A patch crowded with glutamates is an awkward thing to bind. Carboxylates are comfortable in water, and a protein that covers them has to repay the lost solvation with hydrogen bonds or positive charge. This site on an acyl carrier protein from Paenibacillus posed that problem, with an acidic stretch flanked by glutamines, a few hydrophobic side chains and a basic patch.

The target sequence: MNTEQIEAQVAALLKQKIHRDIEKNSDLKSAGLDSMKAIDLLLELEEEFEITIPDEYMINDTFASMNSIVIMIDTLKNSRIS

The starting antibody Fv: VH: QVQLQESGPGLVKPSETLSLTCTVSGFSISYYAWHWVRQAPGKGLEWLGVIFQNGRTHYNTPFTSRLTISVDTSKNQFSLKLSSVTAADTAVYYCARSEDQPLLHWGQGTLVTVSS VL: EIVLTQSPDFQSVTPKEKVTITCRASQSDVYFVHWYQQKPDQSPKLLIKHNSELESGIPSRFSGSGSGTDFTLTINSLEAEDAATYYCQQKHRGPLTFGQGTKLEIK

A model of the two together, with the target as the first chain:
Amino acid sequence: MNTEQIEAQVAALLKQKIHRDIEKNSDLKSAGLDSMKAIDLLLELEEEFEITIPDEYMINDTFASMNSIVIMIDTLKNSRIS
Amino acid sequence: QVQLQESGPGLVKPSETLSLTCTVSGFSISYYAWHWVRQAPGKGLEWLGVIFQNGRTHYNTPFTSRLTISVDTSKNQFSLKLSSVTAADTAVYYCARSEDQPLLHWGQGTLVTVSS
Amino acid sequence: EIVLTQSPDFQSVTPKEKVTITCRASQSDVYFVHWYQQKPDQSPKLLIKHNSELESGIPSRFSGSGSGTDFTLTINSLEAEDAATYYCQQKHRGPLTFGQGTKLEIK
């Protein structure tokens, strides 16, 4: 799965949570992604991309934008082997 | 090379528990996600459930009360238990590994017949 | 639950002809569909992933396309060994689901 496919999948999940299209650098909290929705999104991302998201990604700015989520997924998918 | 092999009894009595094990070789079961799929004779594919690398499970709606999928990392195996079986549970059972959504690696399947 | 409806259920075709099999999703939030070939007494075999990506080792006569609710598998210039049942599959939301299958026979 390449970066464009990852971005499309993340955008679809975000649209289901926030009920509107999100630009890749928009602030997700301001767009309606509260803490409970962010936790639910984390679980959905783990399942959709078959990754384990370490706790430090919840306490930094990773969930601030769609672009930062996509970068995290790319990183975690590339490190699954080892 | 990744290989999956189903094992377990081929005949199960009604109302009893169907129990299968998938043995994985050539790859660690601690990565990706692991599925059970079945196919009744002459019918289509029916997804039963999945266990993820973090131990969480998701079961198809009709099976939520009867199905348990578990993993034994020390044996590199995952298993299926389906309780209270009827003739409708007669099928070929497949284990499979997903990779980025599709089920890429499949076992060869094992027929389980539910009969008195 | 997302229902995938395949069309046709069954088709008998002449070798070297082009075949198109469709998969329609019950909701538009299915982003990716994957295609499998299953021959009698065999496990399903992945052909196409993520709508259009040909899996390694699959002949180039197979291709996939589609988006939204409508997805297709195309087989150009059919071979006799392409006689099989074909399934589409999605995993984006809720339970993983398969289409009901399309049985393809070659004359």

Numbering runs sequentially along each chain, without an antibody scheme, and binder residues are marked heavy or light. All structures and binding effects here were computed, and would need confirming by experiment.

At the start, CDR-H2 faced target E46 and E47, CDR-H3 reached target E48, E50, K77 and R80, and the light chain lay along the target's first helix. Each design was built on the running best, and its edits were kept only if the prediction improved.

With heavy A33V and light Y31G/K91M/R93A engineered in, the target was predicted to find the antibody a far looser partner. Light K91 had hydrogen-bonded to the backbone of target E47, while heavy A33, light Y31 and light R93 had rested against target E50, A8 and Q16, respectively. No reliable pose emerged. Methionine cannot replace lysine's hydrogen bond, a plausible cost, though any of the edits could have contributed.

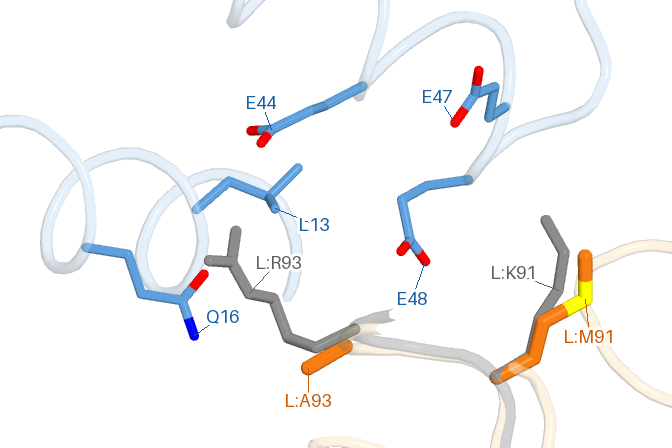
Light K91M/R93A overlaid on the earlier pose near target Q16, E47 and E48, with old side chains gray, new ones orange and target residues blue. The close-ups each come from a single predicted structure, whose polar contacts are dashed; some don't hold up in repeat predictions, and the text doesn't count them.

Versus the running best, heavy H35N/S98K/E99Y was predicted to bind far worse. All three positions had bordered target E50, with heavy S98 donating a hydrogen bond. Lysine might seem a natural match for glutamate, but it may not have fitted where serine did. The new contacts were too uncertain to tell.

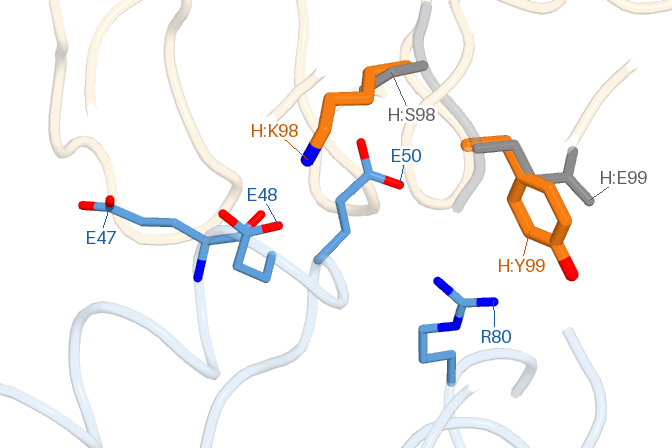
Heavy S98K/E99Y overlaid on the earlier pose near target E47, E48, E50 and R80.

Heavy E99D/Q101G/L104D with light H92Y likely disfavored complex formation, by a wide computed margin. Heavy Q101 had hydrogen-bonded to target E48, and light H92 to target Q9. Both side chains were replaced, but without a dependable model of the complex, the loss could not be traced to either.

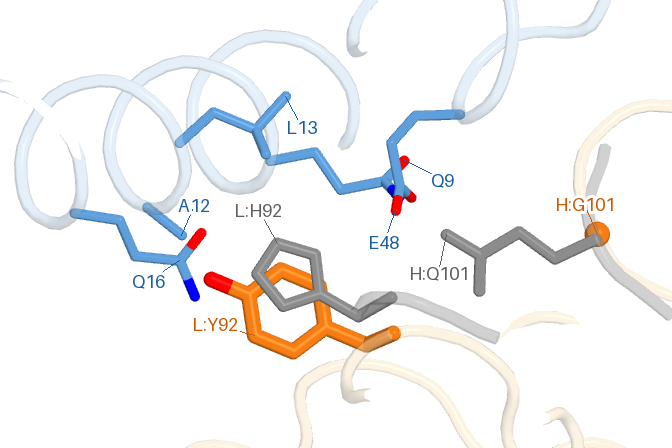
Light H92Y and heavy Q101G with target Q9, A12, L13, Q16 and E48.

Given heavy H58R/E99D/Q101G, the target was expected to find the antibody much the same partner. Heavy R58 made a salt bridge to target E47 in place of histidine's hydrogen bond, while heavy G101 gave up the bond to target E48. Gain and loss may have cancelled. Since heavy E99D/Q101G was tolerated here, suspicion for the previous result shifted toward heavy L104D or light H92Y.

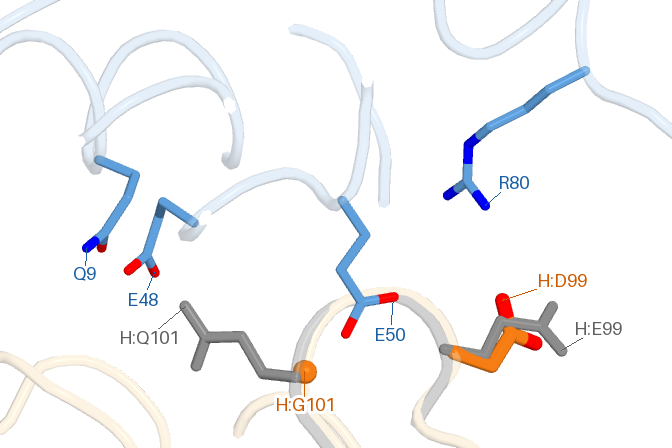
Heavy E99D/Q101G with target Q9, E48, E50 and R80.

Compared with the running best, heavy N54D/S98T with light D29I bound far worse in the prediction. Heavy N54 and S98 had hydrogen-bonded to target E46 and E50, whereas light D29 had no steady partner. The variant could not be placed reliably, but aspartate would have turned a hydrogen-bond donor into a negative charge beside a glutamate, a likely source of repulsion.

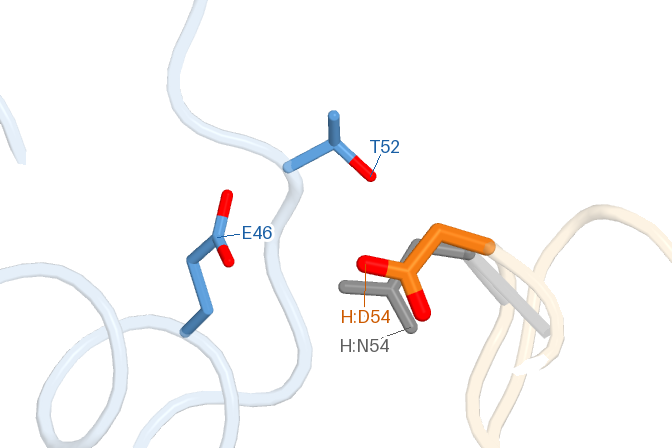
Heavy N54D overlaid on the earlier pose beside target E46 and T52.

Heavy H58R/E99D was predicted to leave complex formation essentially unaffected. Heavy R58 again paired with target E47, and heavy D99 formed a salt bridge with target R80. That aspartate also sat close to target E50, so repulsion, along with the cost of stripping water from charges, may have offset the attraction.

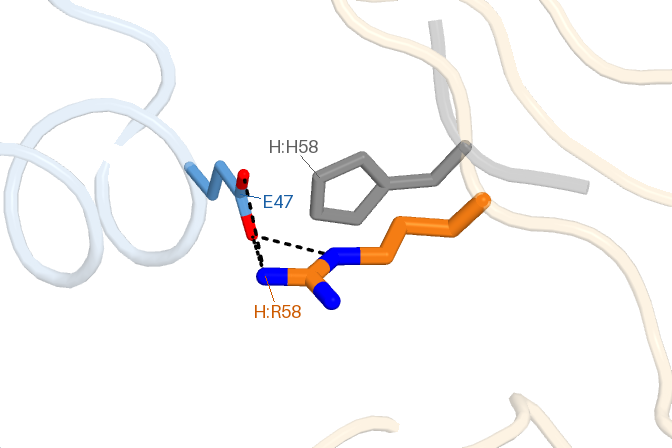
Heavy H58R beside target E47.

With heavy A33S/H58Y and light V30I installed, the antibody was modelled as about an equally tight partner. Heavy Y58 only grazed target E47, heavy S33 exchanged packing against target E50 for a glancing contact with target E48, and light I30 stayed off the interface. The whole pose had changed, so the tie said little about any one side chain.

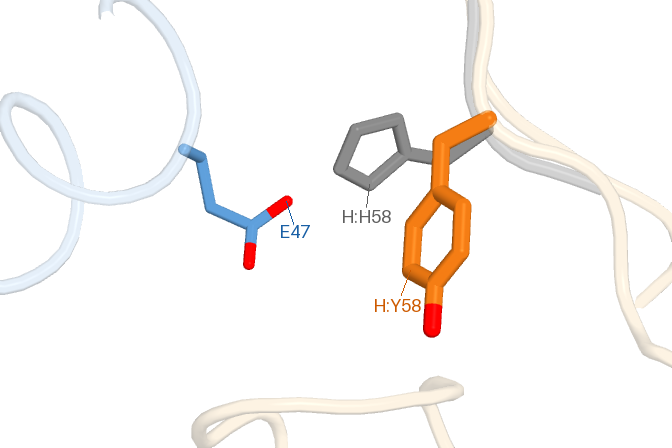
Heavy H58Y beside target E47, with the old binder overlaid on the new pose.

Against the running best, heavy R56Y with light E53H was computed to bind far worse. Heavy R56 had lain against target L43 and formed a salt bridge with target E46, while light E53 had only brushed target Q5. No trustworthy pose resulted, but removing a positive charge from the acidic patch seemed the likelier cause.

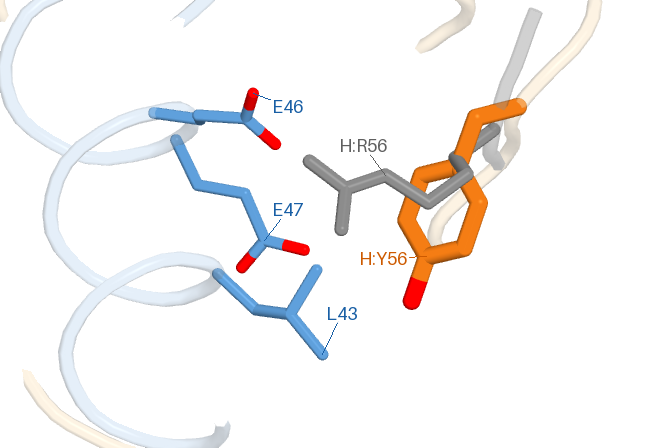
Heavy R56Y overlaid on the earlier pose near target L43, E46 and E47.

Heavy E99Y/D100Y was expected to strongly disfavor complex formation. Heavy D100 had touched target M1 and made salt bridges to target K77 and R80. Where the tyrosines would sit remained unresolved, but bulky neutral rings could not have preserved that charge pairing.

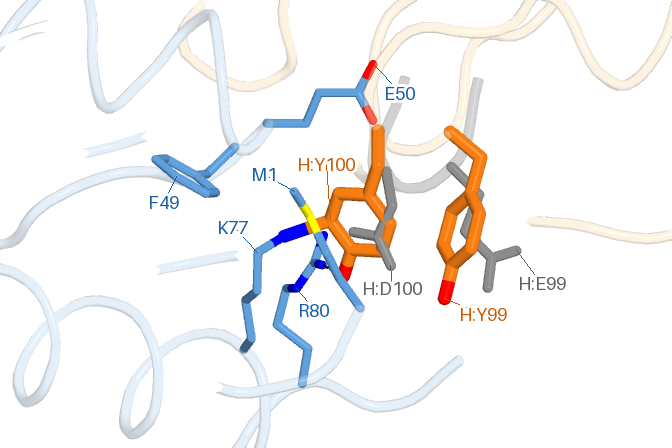
Heavy E99Y/D100Y with target M1, E50, K77 and R80.

Once heavy Y31L/Y32F/Q53P/Q101G was built in, the target was predicted to find the antibody a tighter partner. Heavy P53 packed against target E50, replacing glutamine's hydrogen bonds to target I51 and T52, and the tyrosines' packing against target R80 disappeared. Elsewhere, heavy D100 no longer crowded the like charge of target E50, and light H92 switched its hydrogen bond from target Q9 to Q16. Relieved repulsion may have helped, although the same relief had brought no gain with heavy H58R/E99D/Q101G. Proline may also have stiffened CDR-H2. All four edits entered the running best.

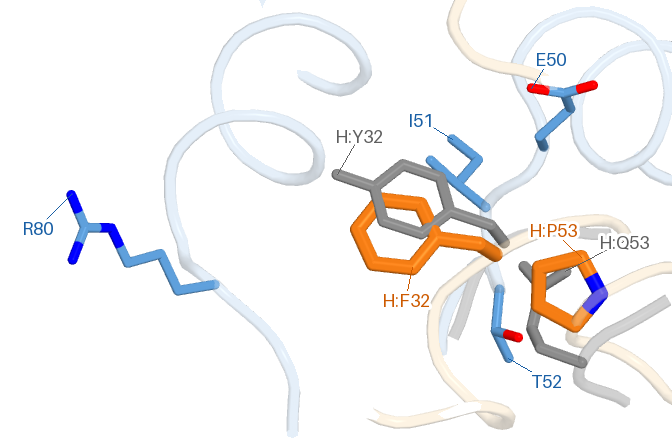
Heavy Y32F/Q53P with target E50, I51, T52 and R80.

Versus this new running best, heavy G101R with light K91Y was predicted to bind far worse. Light K91 had bonded to the backbone of target E47 and paired with target E50, close to heavy G101. No convincing pose was found. Tyrosine removed a well-placed charge, and arginine may have lacked the room to compensate.

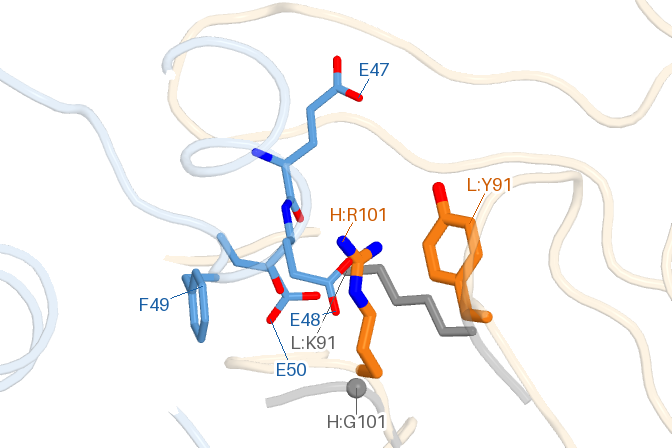
Heavy G101R and light K91Y overlaid on the earlier pose near target E47, E48, F49 and E50.

Heavy A33L with light H92F likely disfavored complex formation, and the computed drop was large. Heavy A33 had fitted against target E50, and light H92 had hydrogen-bonded to target Q16. The new arrangement was uncertain, but leucine may have overfilled a small space, and phenylalanine lacks histidine's hydrogen-bonding nitrogens.

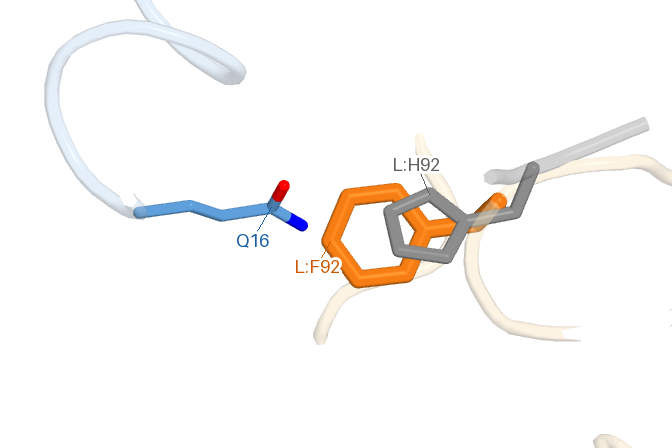
Light H92F overlaid on the earlier pose beside target Q16.

Carrying heavy H58R/E99D/L104D, the antibody was expected to be a roughly unchanged partner. Heavy R58 and D99 formed salt bridges with target E47 and R80, while light H92 lost its bond to target Q16. Extra ion pairs again brought no net gain. Heavy D104 made no steady contact, and its tolerance here pointed toward light H92Y in the earlier design containing both.

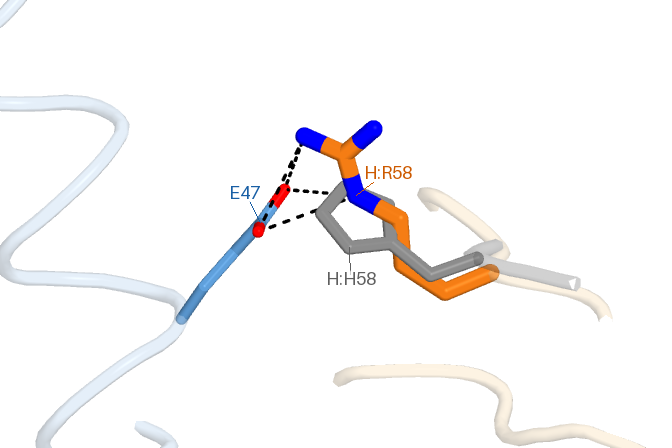
Heavy H58R next to target E47.

Relative to the running best, light E53D/L96W was modelled to bind better. Light D53 kept the hydrogen bond to target Q5 with a shorter side chain, and light W96 just reached target E50, which leucine had not. Heavy P53 gained packing against target I51, and the backbone of heavy G101 bonded to target E50. Tryptophan may have nudged the neighboring heavy loops into place, though neither edit was tested alone. Both were carried forward.

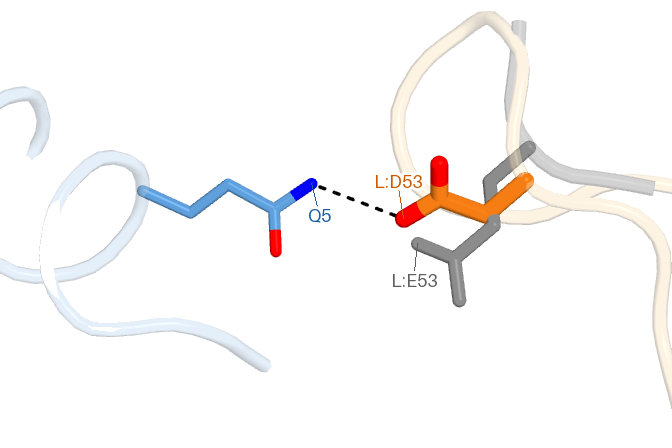
Light E53D beside target Q5.

Heavy H58R with light V33L/R93N was predicted to favor complex formation. Heavy R58 both packed against target E47 and formed a salt bridge with it, light N93 kept the hydrogen bond to target Q16, and light L33 made no steady contact. Designs with heavy H58R had previously only tied, so the light edits or the altered background may have mattered. This became the running best.

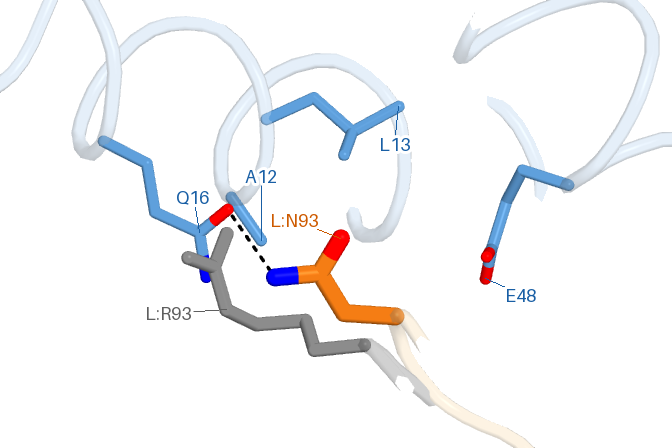
Light R93N with target A12, L13, Q16 and E48.

With heavy F52L/N54Y/R56H and light D53H introduced, the target was expected to find the antibody a much looser partner. Heavy F52 and R56 had held target E47 through packing and charge, while heavy N54 and light D53 had hydrogen-bonded to target E46 and Q5. No clear pose remained, perhaps because so much of the grip on the acidic stretch changed at once.

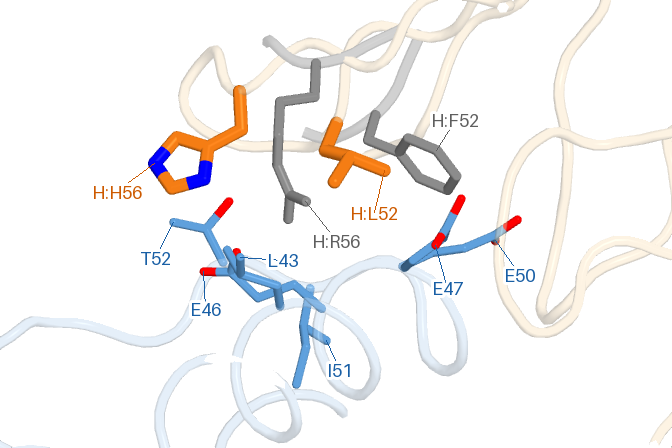
Heavy F52L/R56H with target L43, E46, E47 and E50.

Versus the running best, heavy L104D with light V30I/H92Y/N93S was computed to bind worse. Light Y92 leaned on target Q9 but lost histidine's hydrogen bond to target E48, and light S93 no longer held target Q16. Heavy D100 also lost its bond to the backbone of target M1. The added packing apparently did not repay those polar contacts.

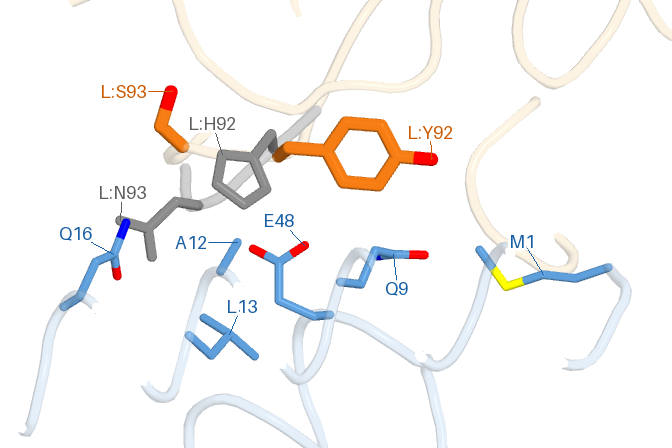
Light H92Y/N93S with target M1, Q9, Q16 and E48.

Heavy L31E/N54H with light D29N/N93Y was expected to disfavor complex formation. Light Y93 kept the bond to target Q16 and added packing there, plus a hydrogen bond to the backbone of target A12. Heavy E31 retained its backbone bond to target R80. Heavy H54, however, merely rested against target E46 and T52, and losing asparagine's hydrogen bond to that glutamate may have outweighed the gains.

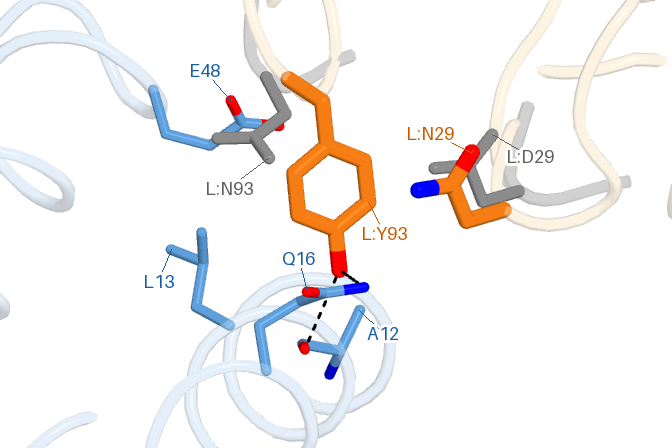
Light D29N/N93Y with target A12, L13, Q16 and E48.

The best design overall combined heavy Y31L/Y32F/Q53P/H58R/Q101G with light V33L/E53D/R93N/L96W. It was predicted to bind far better than the start, with moderate confidence in the modelled interface.

Its sequence: VH: QVQLQESGPGLVKPSETLSLTCTVSGFSISLFAWHWVRQAPGKGLEWLGVIFPNGRTRYNTPFTSRLTISVDTSKNQFSLKLSSVTAADTAVYYCARSEDGPLLHWGQGTLVTVSS VL: EIVLTQSPDFQSVTPKEKVTITCRASQSDVYFLHWYQQKPDQSPKLLIKHNSDLESGIPSRFSGSGSGTDFTLTINSLEAEDAATYYCQQKHNGPWTFGQGTKLEIK

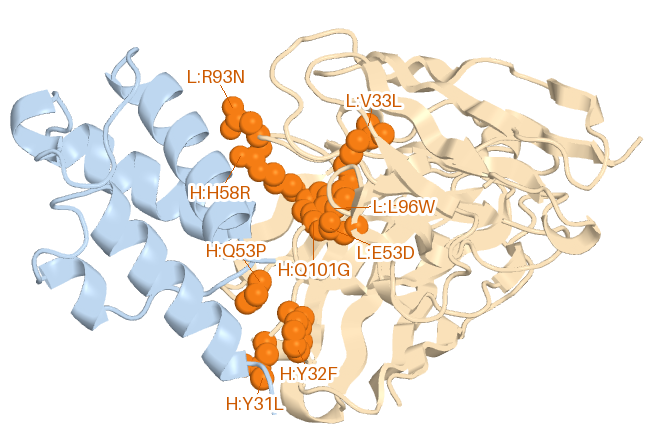
The final complex, with the target pale blue, the binder pale orange and side chains that differ from the start as orange spheres.

The predictions favored a binder that surrounded the target's glutamates with donors and positive charges: light K91 at target E48 and E50, heavy R56 and R58 at target E47, heavy N54 at target E46, light H92 at target E48, and heavy S98 and the heavy G101 backbone at target E50. Negative charge suited heavy D100, opposite target K77. Compact polar side chains served at light D53 and N93, facing target Q5 and Q16.

Packing came from small heavy A33 and rigid heavy P53 around target E50, with light W96 at the fringe, and from aromatic heavy F52 against target E47 and light Y31, F32 and H50 along the target's N-terminal stretch. Designs fared worse in the predictions when they enlarged heavy A33, removed the charge from light K91, heavy R56 or heavy D100, replaced heavy N54 or S98, or put phenylalanine or tyrosine in place of light H92. Because edits came in groups, these were patterns more than isolated effects, but they favored preserving the polar network around the glutamates over simply adding bulk or salt bridges.